The binder in this study covered a mostly helical surface on a YqcC family protein from Salinimonas. Leucine, methionine, alanine and proline offer nonpolar contact there, mixed with histidines, threonines and other polar side chains.

Target sequence: MLYCAANYHQTIFCVPDKAFIQNQLTKIEQYLKQENLWSAKVPSDAAMSSATPFAADAMPFEQWLQFIYIPKMRDYLAQNDWVPDNMQVAPMAHEVFASNHLTLTHLLMTLDNLSRAKND

Starting binder, a 71-residue miniprotein: MPLSPEERKEILERLKKAKDFDELVRLVRSLSPETQREVLEEAERESKEGKIKRYFYKFLKALMKEIRRRQ

Predicted structure:
Amino acid sequence: MLYCAANYHQTIFCVPDKAFIQNQLTKIEQYLKQENLWSAKVPSDAAMSSATPFAADAMPFEQWLQFIYIPKMRDYLAQNDWVPDNMQVAPMAHEVFASNHLTLTHLLMTLDNLSRAKND
Amino acid sequence: MPLSPEERKEILERLKKAKDFDELVRLVRSLSPETQREVLEEAERESKEGKIKRYFYKFLKALMKEIRRRQ
């Protein structure tokens, strides 16, 4: 995927960087707000401490995105130049939403695709 | 008109590399229903060969179904 460096020959070269990843996180946040999936109420401490993948036993998936995924990614990017390895969040979005919110699933897929696979 | 194998793979590559969802939807809408089916079959083959994730094939299938429903 090409990330933005324009030249006068109309060839645009874009390379993924931290700013692109942060912008993708902002787009996910904006989508959750626009689609009324953004919660004003913070999950309980117990829910926030769930050991289950995606906290599936304790909160809806969209709240996991809001309260765990986005803050964790932003914190990670504050200390690193790239995304964590082995991100596979988009499959869960498809399982939860199926054909609903395909925009959200695609945003998550874009970030997953920047992640190195476990067997890299 | 049936696509060549090369044309199917090129279209699938464009779909995999779409910069955002709006571009992805525009690309899919530009394809005839027959072309969408041929590209989806190519995605299924690549999924079985391990060249793309099974999930991506399922996502494309859901997207193309939704776009055809709305047209």

All structures and changes in binding described here were computed, and none was measured. Each variant carried one mutation in the binder and was compared with the reference, meaning the best design up to that point. The first reference was the starting binder, which could not be placed reliably on the target.

The first mutation was Glu66→Asp, in the binder's fourth helix, where the uncertain placement left the glutamate without known partners. Its predicted effect on binding was about neutral. Aspartate keeps the negative charge on a shorter side chain, and the complex remained just as ill-defined. The reference was unchanged.

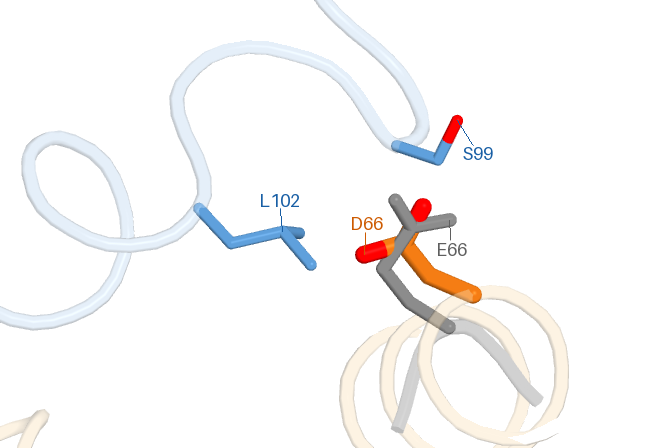
Glu66→Asp with the target's Ser99 and Leu102; in the close-ups, the old side chain is gray, the new one orange and target residues blue. These views use one predicted model apiece and draw its polar contacts as dashes; the discussion ignores those that don't recur across predictions.

Phe21→Ser replaced an aromatic residue in the second helix, again with no dependable contacts to go on. This variant was dropped, as it was predicted to bind worse. It had no settled position either, so contacts could not explain the result, although serine offers far less nonpolar surface than phenylalanine.

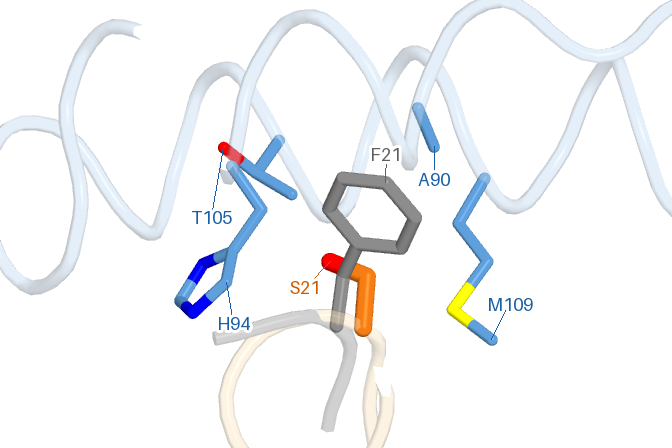
Phe21→Ser with the target's Ala90, His94, Thr105 and Met109, the old binder laid onto the new pose.

Tyr55→Asn exchanged a fourth-helix ring, whose partners were also unknown, for a small amide. The variant's affinity was estimated to be lower than that of the reference, and it was set aside. Its placement stayed uncertain, but asparagine has less surface to bury and is less comfortable in a helix, and either could have mattered.

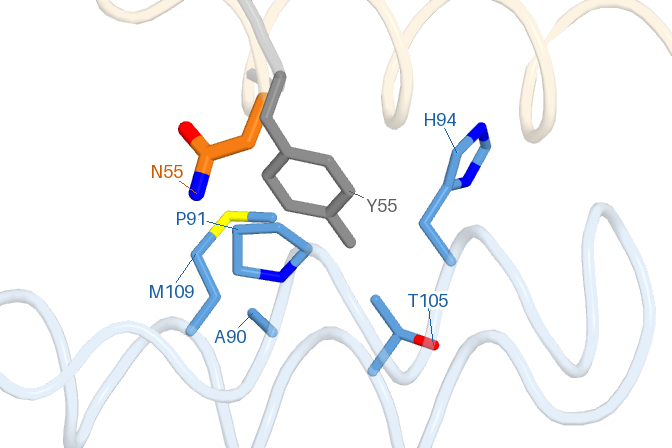
Tyr55→Asn with the target's Ala90, Pro91, His94, Thr105 and Met109.

Lys16→Glu reversed the charge of a first-helix residue to which no contacts could be assigned. In the prediction, this variant held the target more tightly than the reference did. The complex now had a defined arrangement, yet Glu16 made no consistent contact with the target. The benefit was presumably indirect, perhaps through a better charge balance in a stretch rich in lysine and arginine. This variant became the reference.

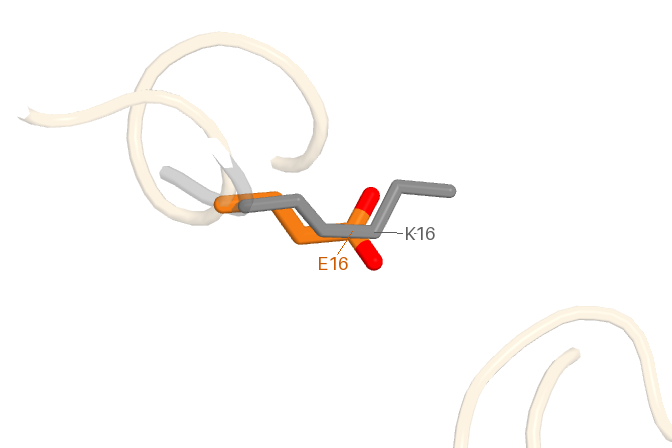
Lys16→Glu, with no target residue close enough to be drawn.

Ala18→Phe enlarged a residue in the loop between the first two helices, where alanine had only grazed the target's His106. The predicted effect was unfavorable, and alanine stayed. The variant could no longer be positioned with confidence. A bulky ring may have disturbed the loop leading into the second helix.

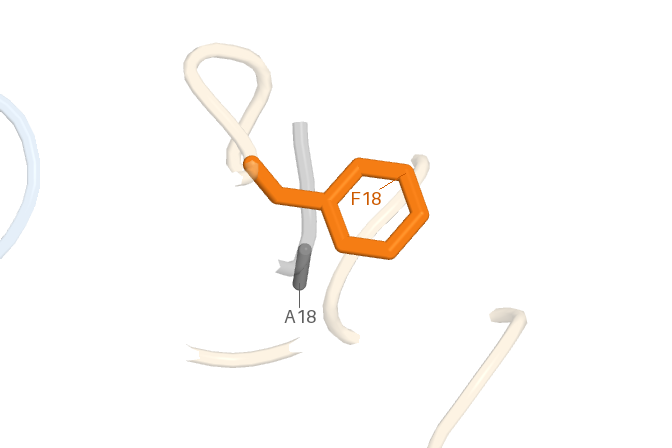
Ala18→Phe, with no target residue close enough to be drawn.

Phe21→Ile altered a residue that could now be seen lying against the target's Leu102, Thr103 and His106. The variant was dropped for weaker predicted binding. Isoleucine still met Thr103 and His106 but no longer reached Leu102. Being hydrophobic was apparently not enough, and the site seemed to need the length and flat face of the ring.

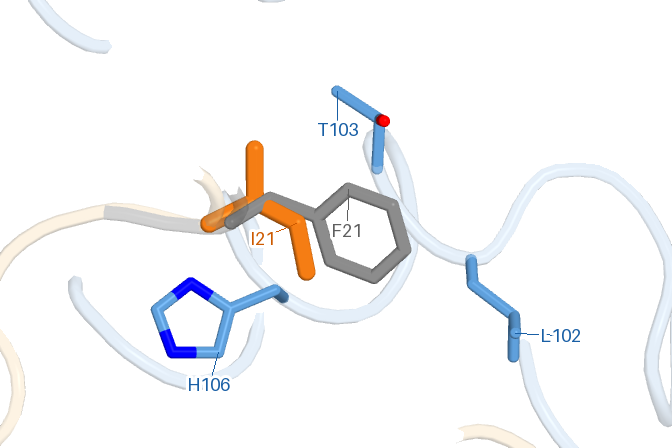
Phe21→Ile with the target's Leu102, Thr103 and His106.

Phe59→Ala removed a fourth-helix ring that rested on the target's Leu102, Thr105, His106 and Met109. Affinity was estimated to be far below that of the reference, and the mutation was rejected. No reliable complex emerged. These target residues line one face of a helix, and a methyl group probably left bare most of the surface that the ring had covered.

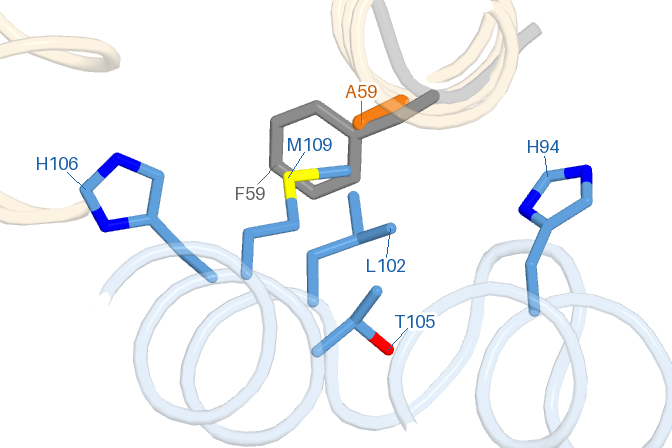
Phe59→Ala with the target's His94, Leu102, Thr105, His106 and Met109, the variant laid onto the earlier design's pose.

Lys53→Gln neutralized a residue in the loop before the fourth helix, where lysine had no regular partner on the target. Compared with the reference, the variant appeared in the computation to bind much more strongly. Gln53 brushed the target's Gln88, Pro91 and Arg116. Such light contacts hardly account for so large a gain, but removing a positive charge near Arg116 may have relieved repulsion while leaving a polar side chain long enough to reach the surface. The new reference carried Glu16 and Gln53.

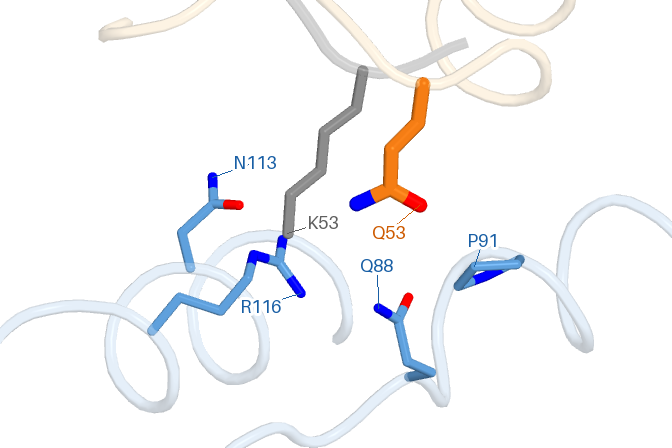
Lys53→Gln with the target's Gln88, Pro91, Asn113 and Arg116.

Asp20→Leu put a hydrophobic side chain just before the binder's second helix, where aspartate had lightly touched the target's His106. The change was predicted to be strongly unfavorable and was not kept. The binder lost its defined position on the target. Aspartate often caps the start of a helix by accepting hydrogen bonds from the backbone, which a leucine side chain cannot do.

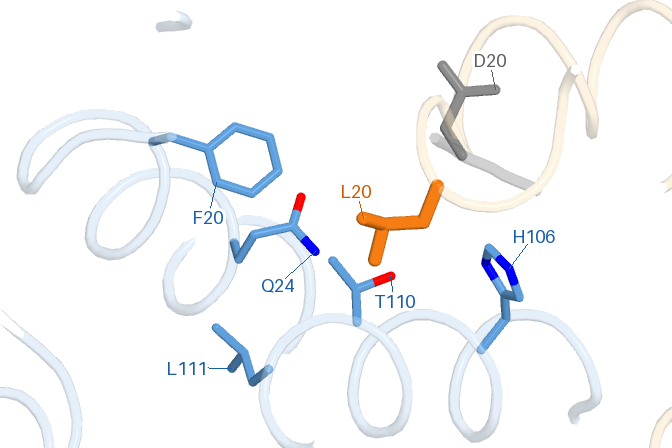
Asp20→Leu with the target's Phe20, Gln24, His106, Thr110 and Leu111, the variant laid onto the earlier design's pose.

Asp20→Lys gave the same position, at the edge of the target's His106, a positive charge. This variant was dropped, with much weaker predicted binding, and its placement was likewise unreliable. Lysine is polar but also a poor helix cap. Both results therefore fit the idea that Asp20 helped to hold the neighboring Phe21 in place, although loss of the negative charge could explain them too.

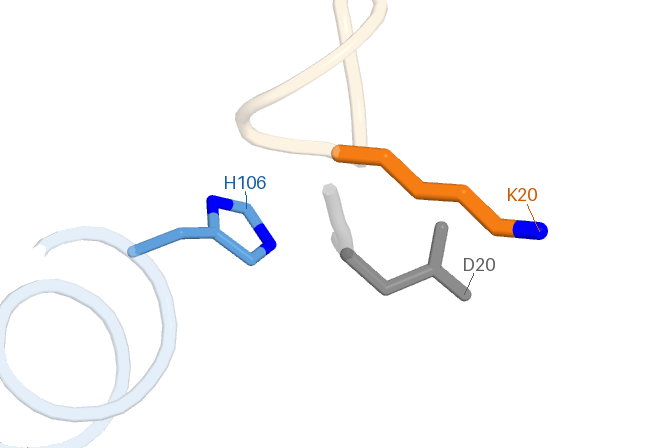
Asp20→Lys with the target's His106.

Gln53→Asn shortened, by one methylene, the side chain that skimmed the target's Gln88, Pro91 and Arg116. The estimated affinity was far lower than that of the reference. Asn53 made only faint contact with the target's Asn113 and Arg116. Elsewhere, the binder's Leu24, Lys58 and Ala62 lost their packing against the target's His94, Ser99 and His106 region of the surface. Neutrality alone evidently did not suffice, and glutamine's extra reach may have helped seat the whole binder. Gln53 was retained.

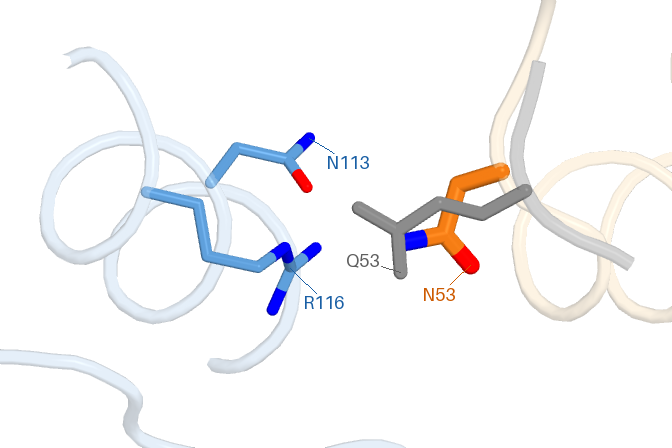
Gln53→Asn with the target's Asn113 and Arg116, the old binder laid onto the new pose.

Ala18→Tyr introduced a hydroxyl-bearing ring where alanine made glancing contact with the target's His106. Modelled affinity came out below that of the reference, so the variant was discarded. Tyr18 formed a backbone hydrogen bond to His106, and the binder's Lys19 gained packing against the target's Phe20 and Thr110. These added contacts did not explain the decline. As with phenylalanine, the loop may have accommodated a large ring only at a cost.

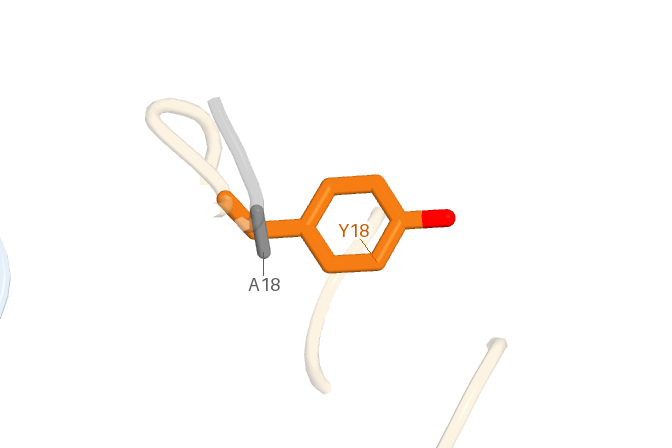
Ala18→Tyr, with no target residue close enough to be drawn.

Phe21→Pro replaced the ring that covered the target's Leu102, Thr103 and His106 with a small, rigid residue. The computed effect on binding was highly unfavorable, and the reference stood. The variant found no dependable position on the target. Proline is often tolerated at the start of a helix, so the missing aromatic surface was a likelier cause than the backbone constraint.

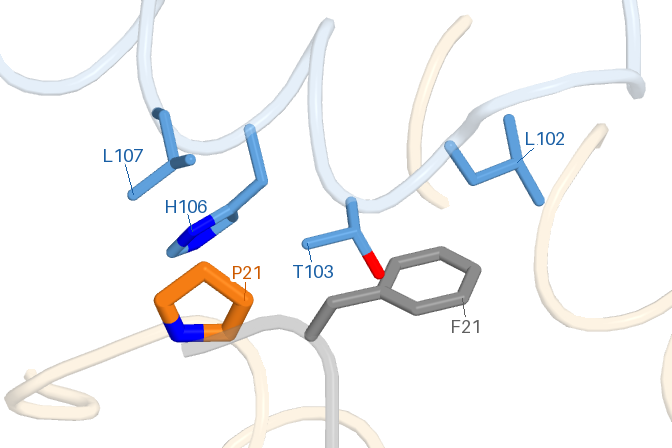
Phe21→Pro with the target's Leu102, Thr103, His106 and Leu107.

Lys58→Glu reversed the charge of a fourth-helix residue that lay against the target's His94. This variant was a keeper, predicted to bind better. Glu58 preserved that contact, and the binder's Tyr55 now packed against His94 as well. A carboxylate plausibly suits histidine better than lysine does, since the imidazole can donate a hydrogen bond or carry a positive charge, though the model showed only packing. The reference now held Glu16, Gln53 and Glu58.

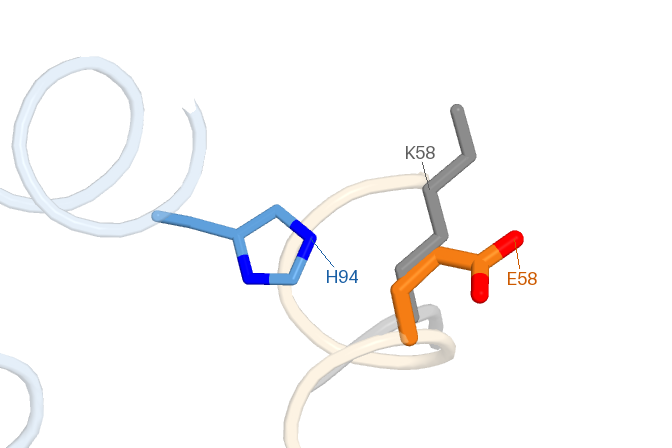
Lys58→Glu with the target's His94.

Arg45→Lys swapped basic residues in the third helix, at a position with no persistent target contact. Affinity was estimated to be close to that of the reference. Lysine also stayed clear of the target, and keeping the charge away from the interface presumably changed little. Arg45 remained.

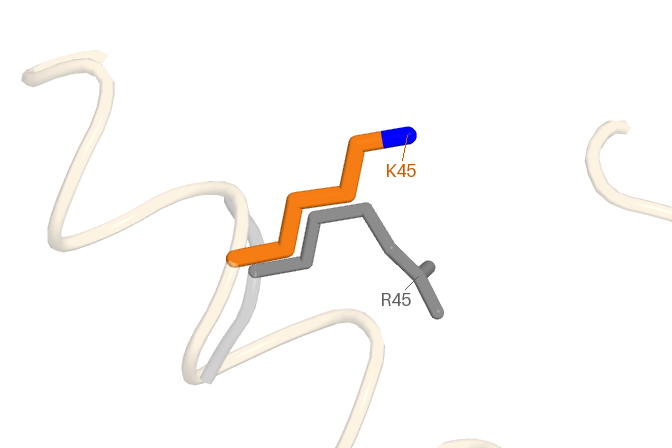
Arg45→Lys, with no target residue close enough to be drawn.

Tyr55→Asn was then made in the current reference, where the tyrosine spread across the target's Ala90, Pro91, His94 and Met109. By computation, the variant's affinity fell far short of the reference's, and it was rejected. Asn55 only grazed Ala90, Pro91 and Met109, lost His94 altogether, and the binder shifted on the target. A broad ring seemed necessary to span this largely nonpolar patch, in keeping with the earlier result for the same mutation.

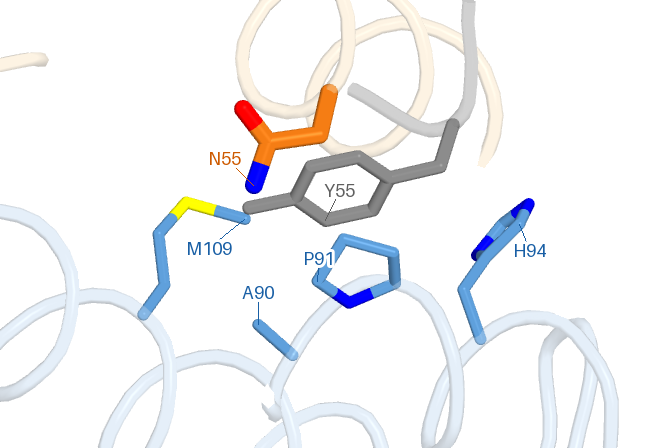
Tyr55→Asn with the target's Ala90, Pro91, His94 and Met109.

Phe21→Leu placed a branched aliphatic side chain where the ring met the target's Leu102, Thr103 and His106. The predicted effect was strongly unfavorable, so phenylalanine was kept. Like isoleucine, leucine touched Thr103 and His106 but missed Leu102, and the binder's Leu24 also lost its hold on His106. Every replacement tried here was smaller and nonaromatic, which suggests that the ring's size and shape mattered.

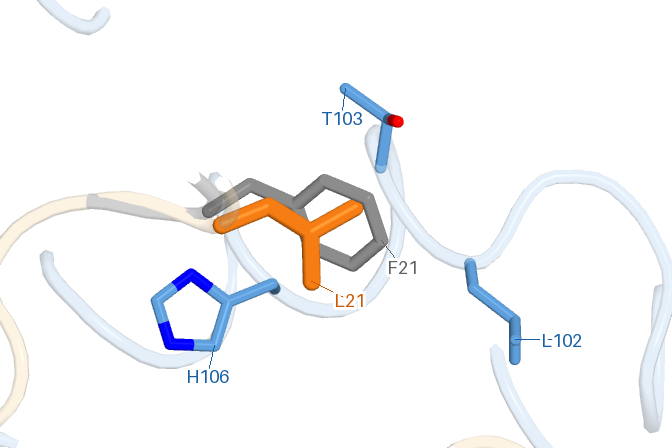
Phe21→Leu with the target's Leu102, Thr103 and His106.

The best design overall combined Lys16→Glu, Lys53→Gln and Lys58→Glu. It was predicted to bind far better than the starting binder, with a confidently modelled interface.

Final binder: MPLSPEERKEILERLEKAKDFDELVRLVRSLSPETQREVLEEAERESKEGKIQRYFYEFLKALMKEIRRRQ

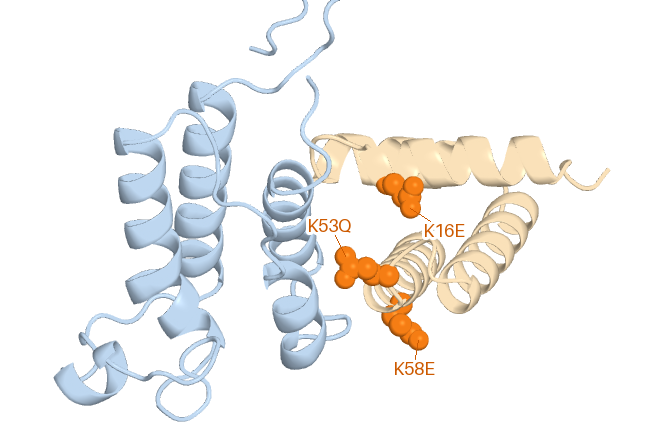
The final complex, with the target in pale blue, the binder in pale orange and the side chains that differ from the start as orange spheres.

The predictions favored a binder that laid aromatic rings across this surface: Phe21 on the target's Leu102, Thr103 and His106, Phe59 on Leu102, Thr105, His106 and Met109, and Tyr55 on Ala90, Pro91, His94 and Met109. Supporting contacts, at binder positions that were never mutated, came from Leu24 on the target's His106, Phe56 on Met109, Ala62 on Ser99 and Leu63 on Leu102.

Around that core, the predictions preferred glutamate at binder position 58 beside the target's His94, glutamine at 53 near the target's Arg116, and glutamate at 16 away from the interface, each in place of lysine. They also favored keeping a small Ala18 and an acidic Asp20 in the loop. The changes to avoid, on this computed evidence, were shrinking any of the three tested rings, even to another hydrophobic residue at position 21, shortening Gln53, replacing Asp20 with leucine or lysine, and putting a bulky ring at position 18.